# Substitutions in an antibody Fv directed at RimO

The target is the MTTase N-terminal domain of ribosomal protein uS12 methylthiotransferase RimO from Crocosphaera subtropica.

Target sequence: PTISVSHLGCEKNRIDSEHMLGILAQQGYSIDANEELADYVIVNTCSFIQEAREESVRTLVELAEANKKIIISGCMAQHFQEQLLEELPEAVALVGTGDYQKIAEVIQRVET

Starting Fv, numbered sequentially along each chain: VH: QVQLQESGPGLVKPSETLSLTCTVSGFSISNSLWHWVRQAPGKGLEWLGVIDHSGNTFYNTPFTSRLTISVDTSKNQFSLKLSSVTAADTAVYYCAREDPLTLLHWGQGTLVTVSS VL: EIVLTQSPDFQSVTPKEKVTITCRASQSVLLMLHWYQQKPDQSPKLLIKHISKLESGIPSRFSGSGSGTDFTLTINSLEAEDAATYYCQQGFSLSATFGQGTKLEIK

Predicted starting complex, target first:
Amino acid sequence: PTISVSHLGCEKNRIDSEHMLGILAQQGYSIDANEELADYVIVNTCSFIQEAREESVRTLVELAEANKKIIISGCMAQHFQEQLLEELPEAVALVGTGDYQKIAEVIQRVET
Amino acid sequence: QVQLQESGPGLVKPSETLSLTCTVSGFSISNSLWHWVRQAPGKGLEWLGVIDHSGNTFYNTPFTSRLTISVDTSKNQFSLKLSSVTAADTAVYYCAREDPLTLLHWGQGTLVTVSS
Amino acid sequence: EIVLTQSPDFQSVTPKEKVTITCRASQSVLLMLHWYQQKPDQSPKLLIKHISKLESGIPSRFSGSGSGTDFTLTINSLEAEDAATYYCQQGFSLSATFGQGTKLEIK
Repeated sequence: PTISVSHLGCEKNRIDSEHMLGILAQQGYSIDANEELADYVIVNTCSFIQEAREESVRTLVELAEANKKIIISGCMAQHFQEQLLEELPEAVALVGTGDYQKIAEVIQRVET
Repeated sequence: QVQLQESGPGLVKPSETLSLTCTVSGFSISNSLWHWVRQAPGKGLEWLGVIDHSGNTFYNTPFTSRLTISVDTSKNQFSLKLSSVTAADTAVYYCAREDPLTLLHWGQGTLVTVSS
Repeated sequence: EIVLTQSPDFQSVTPKEKVTITCRASQSVLLMLHWYQQKPDQSPKLLIKHISKLESGIPSRFSGSGSGTDFTLTINSLEAEDAATYYCQQGFSLSATFGQGTKLEIK
């Protein structure tokens, strides 16, 4: 499957996004910058920067309106856990801030 | 069955520090975001600030010089200190849980009166 | 800073009638607009989240609508127990900004 990443707000967030993409490429997933063509979109959220929270929410809503399958990572996933999946059905998985290395495992579980 | 309970002195003298604690039961403070909101008598709701389990905070702009919010995950509590209080700080103080993106659970509130 | 402006500030209403309360945001808050009910000497209670999703246990006479910057809370067939102050709140930003409130009284 094809994966796209939307990273938001800060340099650490960009670095974490690149780490996840590296893991996915190593596992044989296709990476595409074009979110319209991707099977899954990872949204790597940032907390406690006002603009980054707003951008994270905006990105999640836009992807949900486009019926994309969303993987939420970063601070929102860490803070809200399972409740976030209940409120946003298009979100198929969560990856907390300490769990980036599990991203390939998470996608495999969603695909089954 | 998540419950939040505010505690602390109900009377504080002007220029001193208001100090409150919110005790959380039925849910781990290591998740969610945790807010303080106040309401002066006869007035609307005023948001003060938010904290997460790691101690990251964000404060309402007028309070940035006087407000400190802290968390103690071992006690499942978070706290508020507001320094240099005046009569304008007399209010009912609420703690609240944000999850997700809404203030879902609220404490019952505690009135703090600032008076000599 | 996102400012939420409610209208009206106060309304005196006959039971069984329809009540409409509006909330206007100074910038788009997308779907992140919520409504709370507060009765005297009580903490606020979440009624509706994300514009239109009723919380469990809230009577179906309450509904919400709107988008972006303009939102409405509607009470169809007002009951006496609905006398309260109503607040909108945005969850788009970290600051949990509230509207100034709308007080409903029963005639």

All structures and outcomes here come from prediction, with nothing measured in an assay.

## Round 1: VH E98T and VL S93Y

VH E98T with VL S93Y is predicted to be severely damaging. In the parent, VH Glu98 forms a salt bridge with target Arg53 and lies against Phe80, while the VL Ser93 backbone hydrogen-bonds to the same arginine. Losing the charge pair is a plausible cause, but the variant cannot be placed reliably, and the tyrosine may contribute.

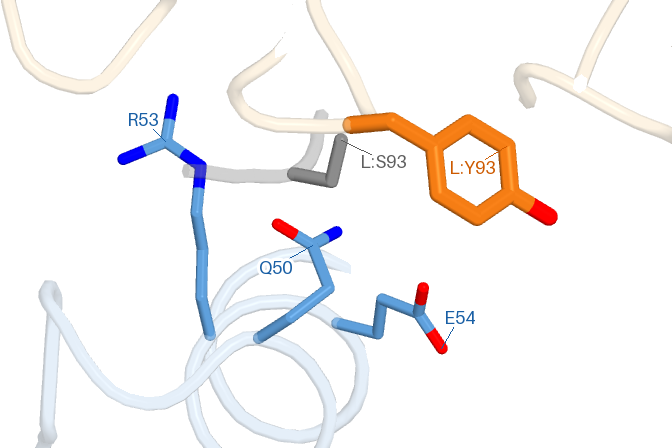
VL S93Y near target Gln50, Arg53 and Glu54, with the old side chain gray, the new one orange and target residues blue. Each close-up shows one of several predicted models, with close polar atoms joined by dashes; some don't hold up in repeat predictions, and the text doesn't count them.

## Round 2: VH N56I/D99Y

VH N56I/D99Y is predicted to be tolerated without benefit, so the parent stays. Isoleucine meets target Phe48 as asparagine did. VH Tyr99 gives up target Phe80, keeps Gln83, reaches Glu87 and hydrogen-bonds to Glu86, additions perhaps offset by packing lost elsewhere.

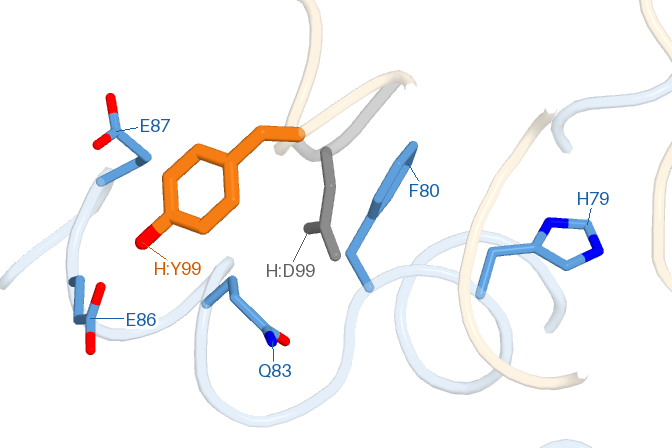
VH D99Y with target Phe80, Gln83, Glu86 and Glu87.

## Round 3: VH D99S/P100I and VL L30V

VH D99S/P100I with VL L30V gives a slight predicted loss and is dropped. VH Ser99 trades packing for a hydrogen bond to target Gln83, and the shorter VL Val30 no longer reaches target Arg58. VH Ile100 covers the same patch as proline, so no single culprit stands out.

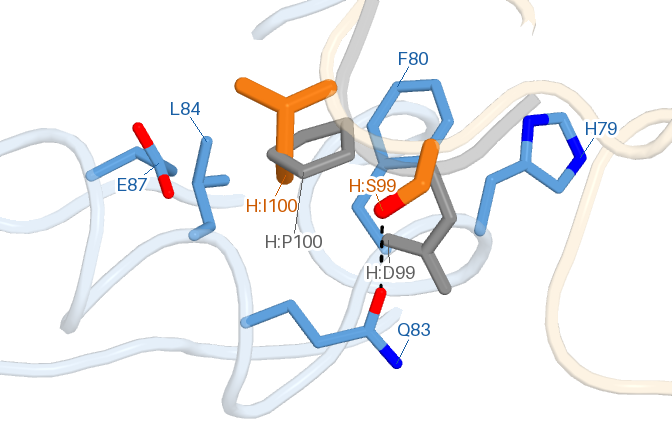
VH D99S/P100I beside target Phe80, Gln83, Leu84 and Glu87.

## Round 4: VH P100A and VL L31F

VH P100A with VL L31F is expected to reduce affinity and is not kept. VH Pro100 spans target Phe80, Gln83, Leu84 and Glu87, whereas alanine reaches only Gln83. Since VL Phe31 preserves the contact with target Val61, uncovering the hydrophobic Phe80 and Leu84 seems the likelier cost.

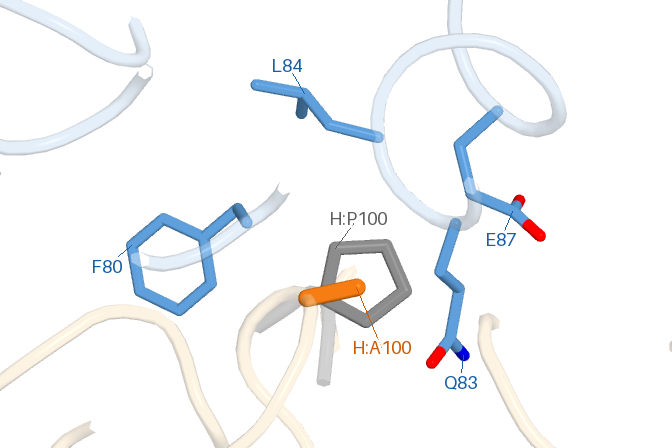
VH P100A with target Phe80, Gln83, Leu84 and Glu87.

## Round 5: VH D52I and VL H50N

VH D52I with VL H50N is slightly disfavored by the calculation, and the parent stands. VH Ile52 still rests on target Phe48 and His79 but cannot reproduce aspartate's hydrogen bond to the histidine. VL Asn50 gains a hydrogen bond to target Glu87, apparently too little to compensate.

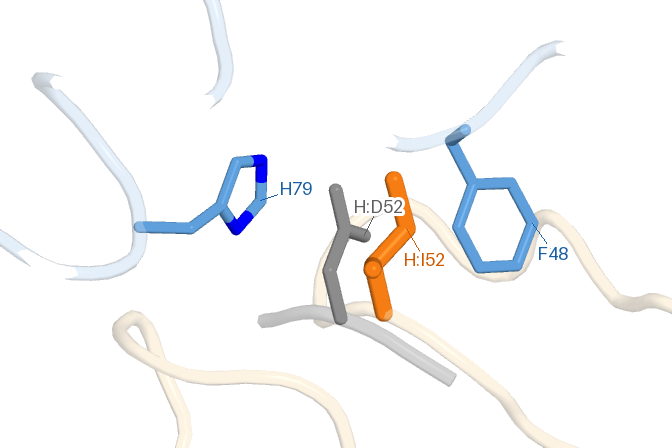
VH D52I beside target Phe48 and His79.

## Round 6: VH D99S and VL L30V/S95P

VH D99S with VL L30V/S95P is computed to be neutral and is set aside. VH Ser99 again hydrogen-bonds to target Gln83, VL Val30 keeps leucine's partners, and VL Pro95 loses serine's hydrogen bond to target Gln50. That bond looks dispensable, although new VH packing against target Ile49 may mask its loss.

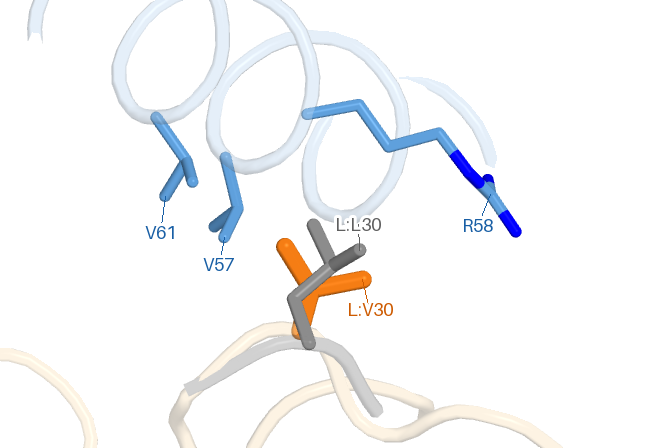
VL L30V with target Val57, Arg58 and Val61.

## Round 7: VH L101F and VL H50K

VH L101F with VL H50K is expected to enhance affinity, and this variant becomes the parent. VH Leu101 touched target Met76 and Phe80; the broader phenyl ring leaves Phe80 but spans Arg53, Val57, Met76 and Leu84. Where VL His50 only grazed target Glu87, the longer, positively charged lysine forms a salt bridge and a hydrogen bond to its backbone. Either change could explain the gain.

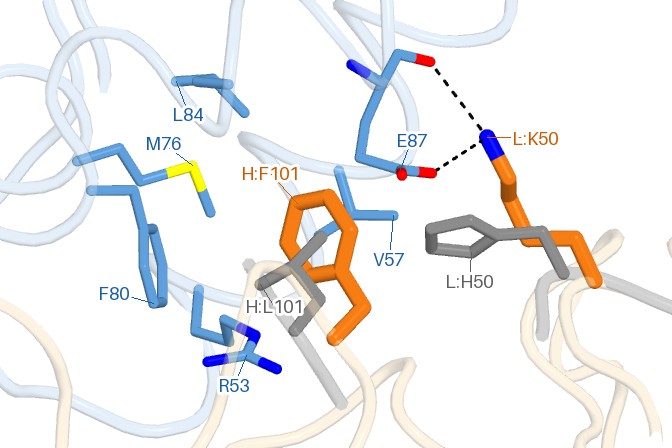
VH L101F and VL H50K among target Arg53, Val57, Met76, Phe80, Leu84 and Glu87.

## Round 8: VH P100V/F101L

VH P100V/F101L produces no clear predicted change, leaving the parent in place. Valine keeps all of proline's partners, and the restored leucine contacts target Val57, Met76 and Phe80. Giving up the ring so cheaply hints that VL Lys50 drove the previous gain, though the valine, or a new salt bridge from VL Lys53 to target Glu87, could be compensating.

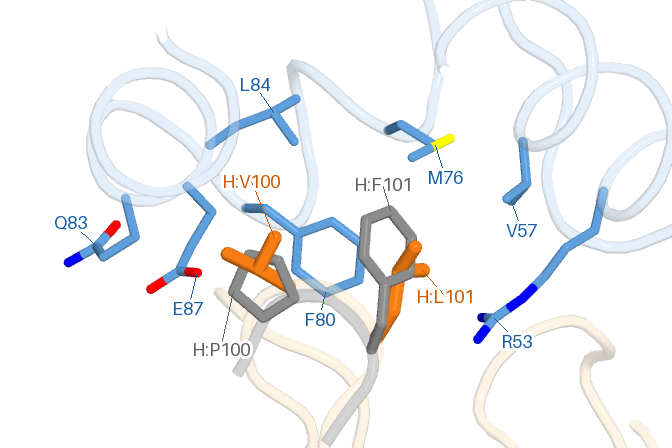
VH P100V/F101L with target Val57, Met76, Phe80, Gln83 and Leu84.

## Round 9: VH D52E/F58D and VL S95R

VH D52E/F58D with VL S95R is predicted to be tolerated, no more, and is not adopted. VH Glu52 preserves aspartate's packing and its hydrogen bond to target His79. Around target Gln50 the changes may cancel: VH Asp58 largely withdraws, while VL Arg95 keeps serine's hydrogen bond and adds packing.

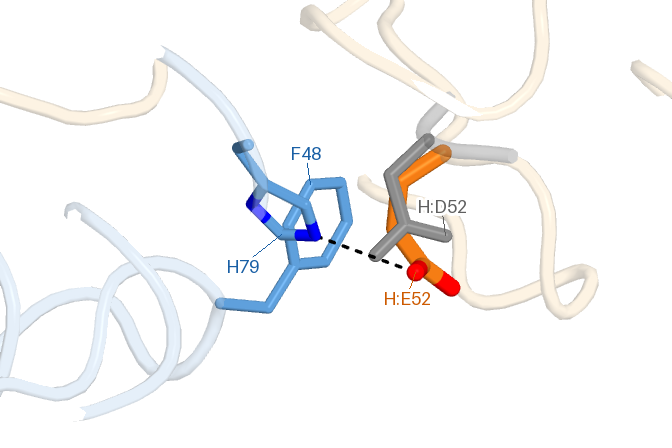
VH D52E next to target Phe48 and His79.

## Round 10: VH N31Y/D52E and VL L30V/S95R

VH N31Y/D52E with VL L30V/S95R brings a slight predicted gain and is carried forward. VH Tyr31 lies against target Gln81 in place of asparagine's hydrogen bond. The other contacts thin out: VH Glu52 lacks the hydrogen bond to target His79, VL Val30 retains only target Val61, and VL Arg95 merely brushes target Gln50. The tyrosine may help, but the contacts do not readily explain the result.

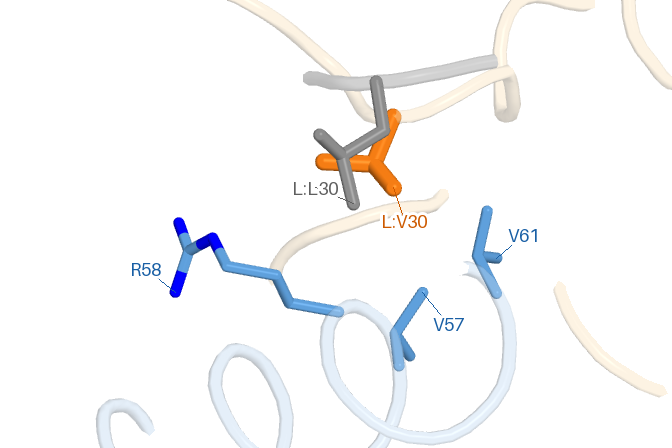
VL L30V alongside target Val57, Arg58 and Val61.

## Round 11: VH D99M and VL K49N

VH D99M with VL K49N is expected neither to help nor to hurt, so the parent remains. Methionine adds target Phe80 to the existing Gln83 contact, while VL Asn49 replaces a salt bridge to target Glu87 with a hydrogen bond. Extra hydrophobic contact may balance a looser hold on that glutamate.

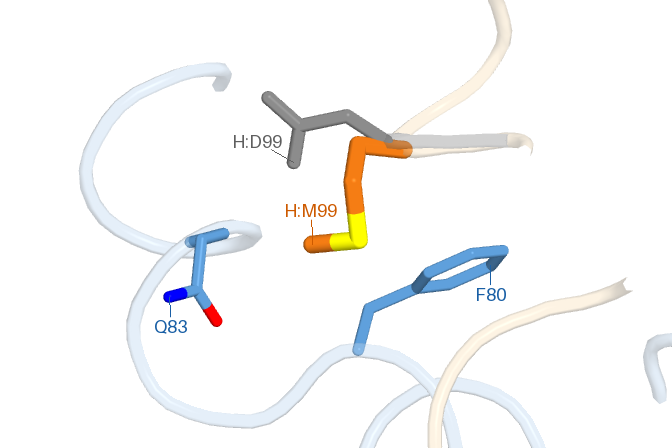
VH D99M with target Phe80 and Gln83.

## Round 12: VH P100I and VL K50H

VH P100I with VL K50H causes a large predicted loss and is discarded. Isoleucine keeps proline's partners, but histidine forfeits both the salt bridge and the backbone hydrogen bond at target Glu87. This again points to VL Lys50, although VH P100I also appeared in the slight loss of round 3 and may share the blame.

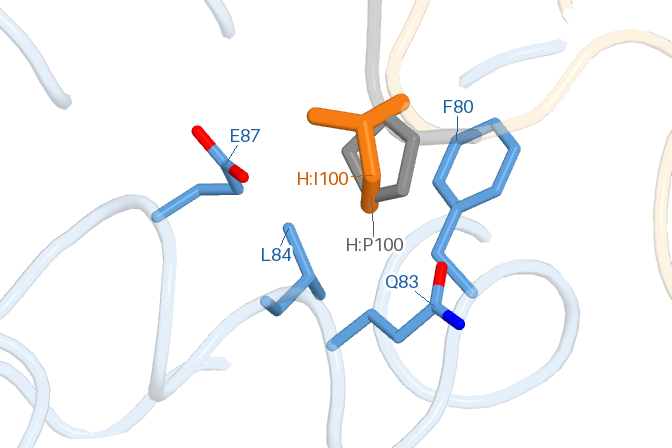
VH P100I beside target Phe80, Gln83, Leu84 and Glu87.

## Round 13: VH S32L/I51F and VL F92I

VH S32L/I51F with VL F92I is disfavored by the calculation and goes no further. VH Leu32 keeps the main-chain bond to target His79 and adds packing, while VH position 51 remains peripheral. VL Ile92 loses phenylalanine's contact with target Glu54 and its backbone hydrogen bond to Arg53. That may be the cost, though the bulkier VH residues could also strain their loops.

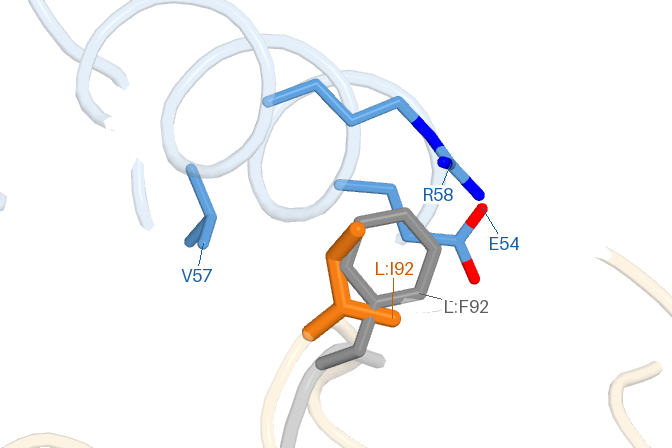
VL F92I with target Glu54, Val57 and Arg58.

## Round 14: VH Y31H/R97Q/F101E and VL L94F

VH Y31H/R97Q/F101E with VL L94F is expected to hurt badly and is rejected. No reliable complex emerges, so only the parent's contacts offer clues. VH Glu101 would bury a carboxylate against target Val57, Met76 and Leu84, and VL Phe94 might crowd target Phe48. The buried charge is the natural suspect, but it is not tested alone.

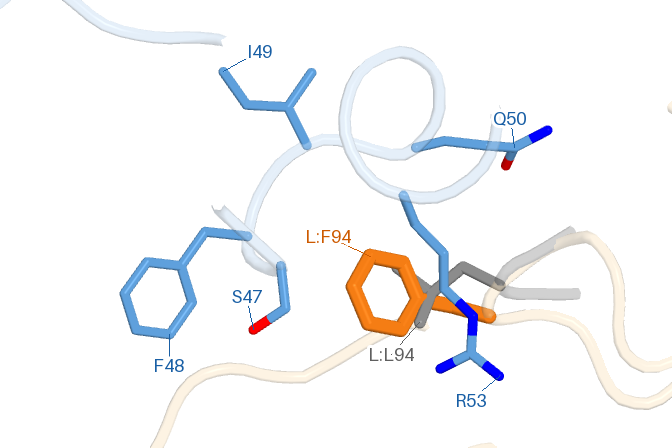
VL L94F near target Phe48, Gln50 and Arg53.

## Round 15: VH F58D and VL V29I/L31N

VH F58D with VL V29I/L31N is predicted to be slightly advantageous and gives the new parent. VH Asp58 surrenders phenylalanine's packing against target Gln50, VL Asn31 touches target Val61 as leucine did, and VL position 29 makes no persistent contact before or after. No new interaction accounts for the improvement.

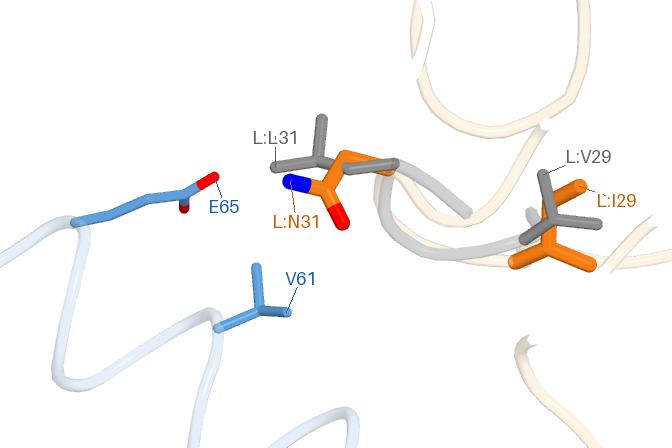
VL V29I/L31N with target Val61 and Glu65.

## Round 16: VH P100F and VL V30W/K50Y/F92Y

VH P100F with VL V30W/K50Y/F92Y leaves predicted affinity about level and is not retained. The Fv shifts, with VH Phe100 adding target Glu87 to proline's patch, VL Trp30 moving to target Glu54 and Val57, and VL Tyr92 hydrogen-bonding to that Glu54. VL Tyr50 leans on target Gln83 and Glu87 without a salt bridge, so aromatic contacts in an altered pose can apparently make up for the lysine.

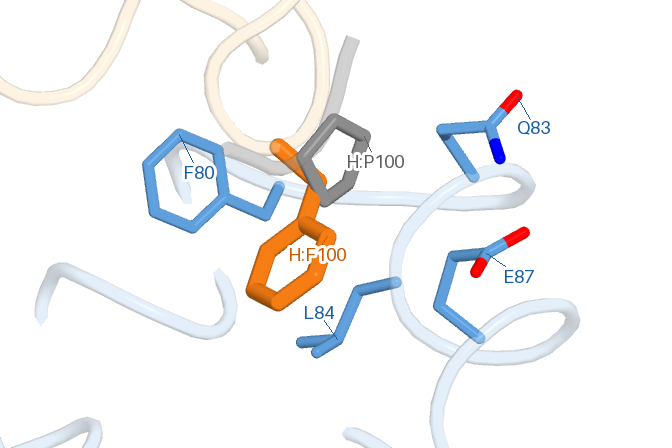
VH P100F among target Phe80, Gln83, Leu84 and Glu87.

## Round 17: VH S32T and VL F92Y/S93H

VH S32T with VL F92Y/S93H is expected to reduce affinity, and the parent is kept. VH Thr32 adds contact with target Phe80, VL Tyr92 hydrogen-bonds to target Arg58, and VL His93 does so to target Gln50 and Glu54. However, VL position 92 loses its backbone bond to target Arg53, and VH Leu33 and Val50 leave target Phe48. These losses seem to outweigh the new polar contacts.

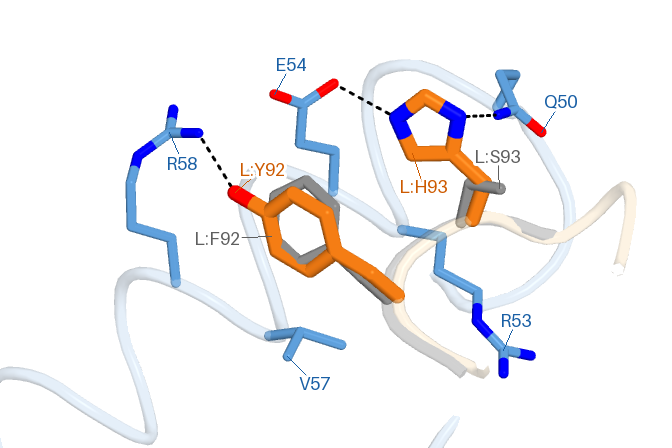
VL F92Y/S93H with target Gln50, Arg53, Glu54 and Arg58.

## The resulting Fv: VH N31Y/D52E/F58D/L101F and VL V29I/L30V/L31N/H50K/S95R

The best design is the round 15 variant, which also carries the substitutions of rounds 7 and 10. It represents a large predicted gain over the start, with an interface modelled at moderate confidence.

Final sequence: VH: QVQLQESGPGLVKPSETLSLTCTVSGFSISYSLWHWVRQAPGKGLEWLGVIEHSGNTDYNTPFTSRLTISVDTSKNQFSLKLSSVTAADTAVYYCAREDPFTLLHWGQGTLVTVSS VL: EIVLTQSPDFQSVTPKEKVTITCRASQSIVNMLHWYQQKPDQSPKLLIKKISKLESGIPSRFSGSGSGTDFTLTINSLEAEDAATYYCQQGFSLRATFGQGTKLEIK

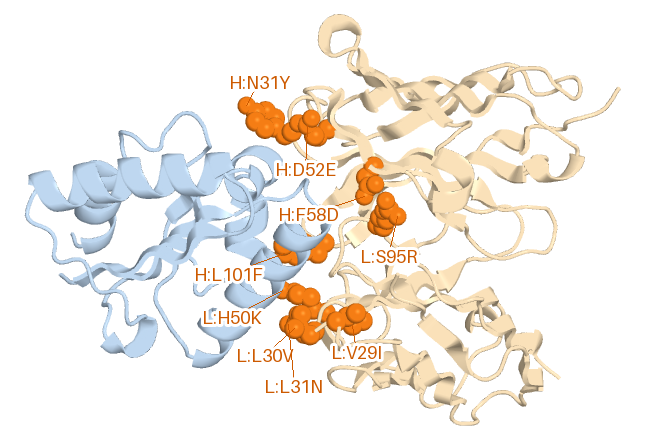
The whole final complex, with the target pale blue, the binder pale orange and side chains that differ from the start as orange spheres.

## What this target wants from a binder

The predictions favor hydrophobic packing flanked by complementary charges. Target Val57, Met76, Phe80 and Leu84 are covered by VH positions 100 and 101, with proline a good choice at the first and phenylalanine or leucine at the second. Target Phe48 takes the aliphatic VH Leu33, VH Val50 and VL Leu94. Target Glu87 suits lysines at VL 49 and especially VL 50, while target Arg53 pairs with VH Glu98 and the backbone of VL Gly91 and Phe92. VH 99, VL 30 and VL 95 accept varied side chains.

Because substitutions always came in groups, the warnings are inferences. The calculations disfavor designs that remove the acid at VH 98, shrink VH 100 to alanine, put a carboxylate at VH 101, return VL 50 to histidine or place a ring at VL 93. Extra hydrogen bonds appear a poor trade when they cost both the packing around target Phe48 and a backbone hold on target Arg53.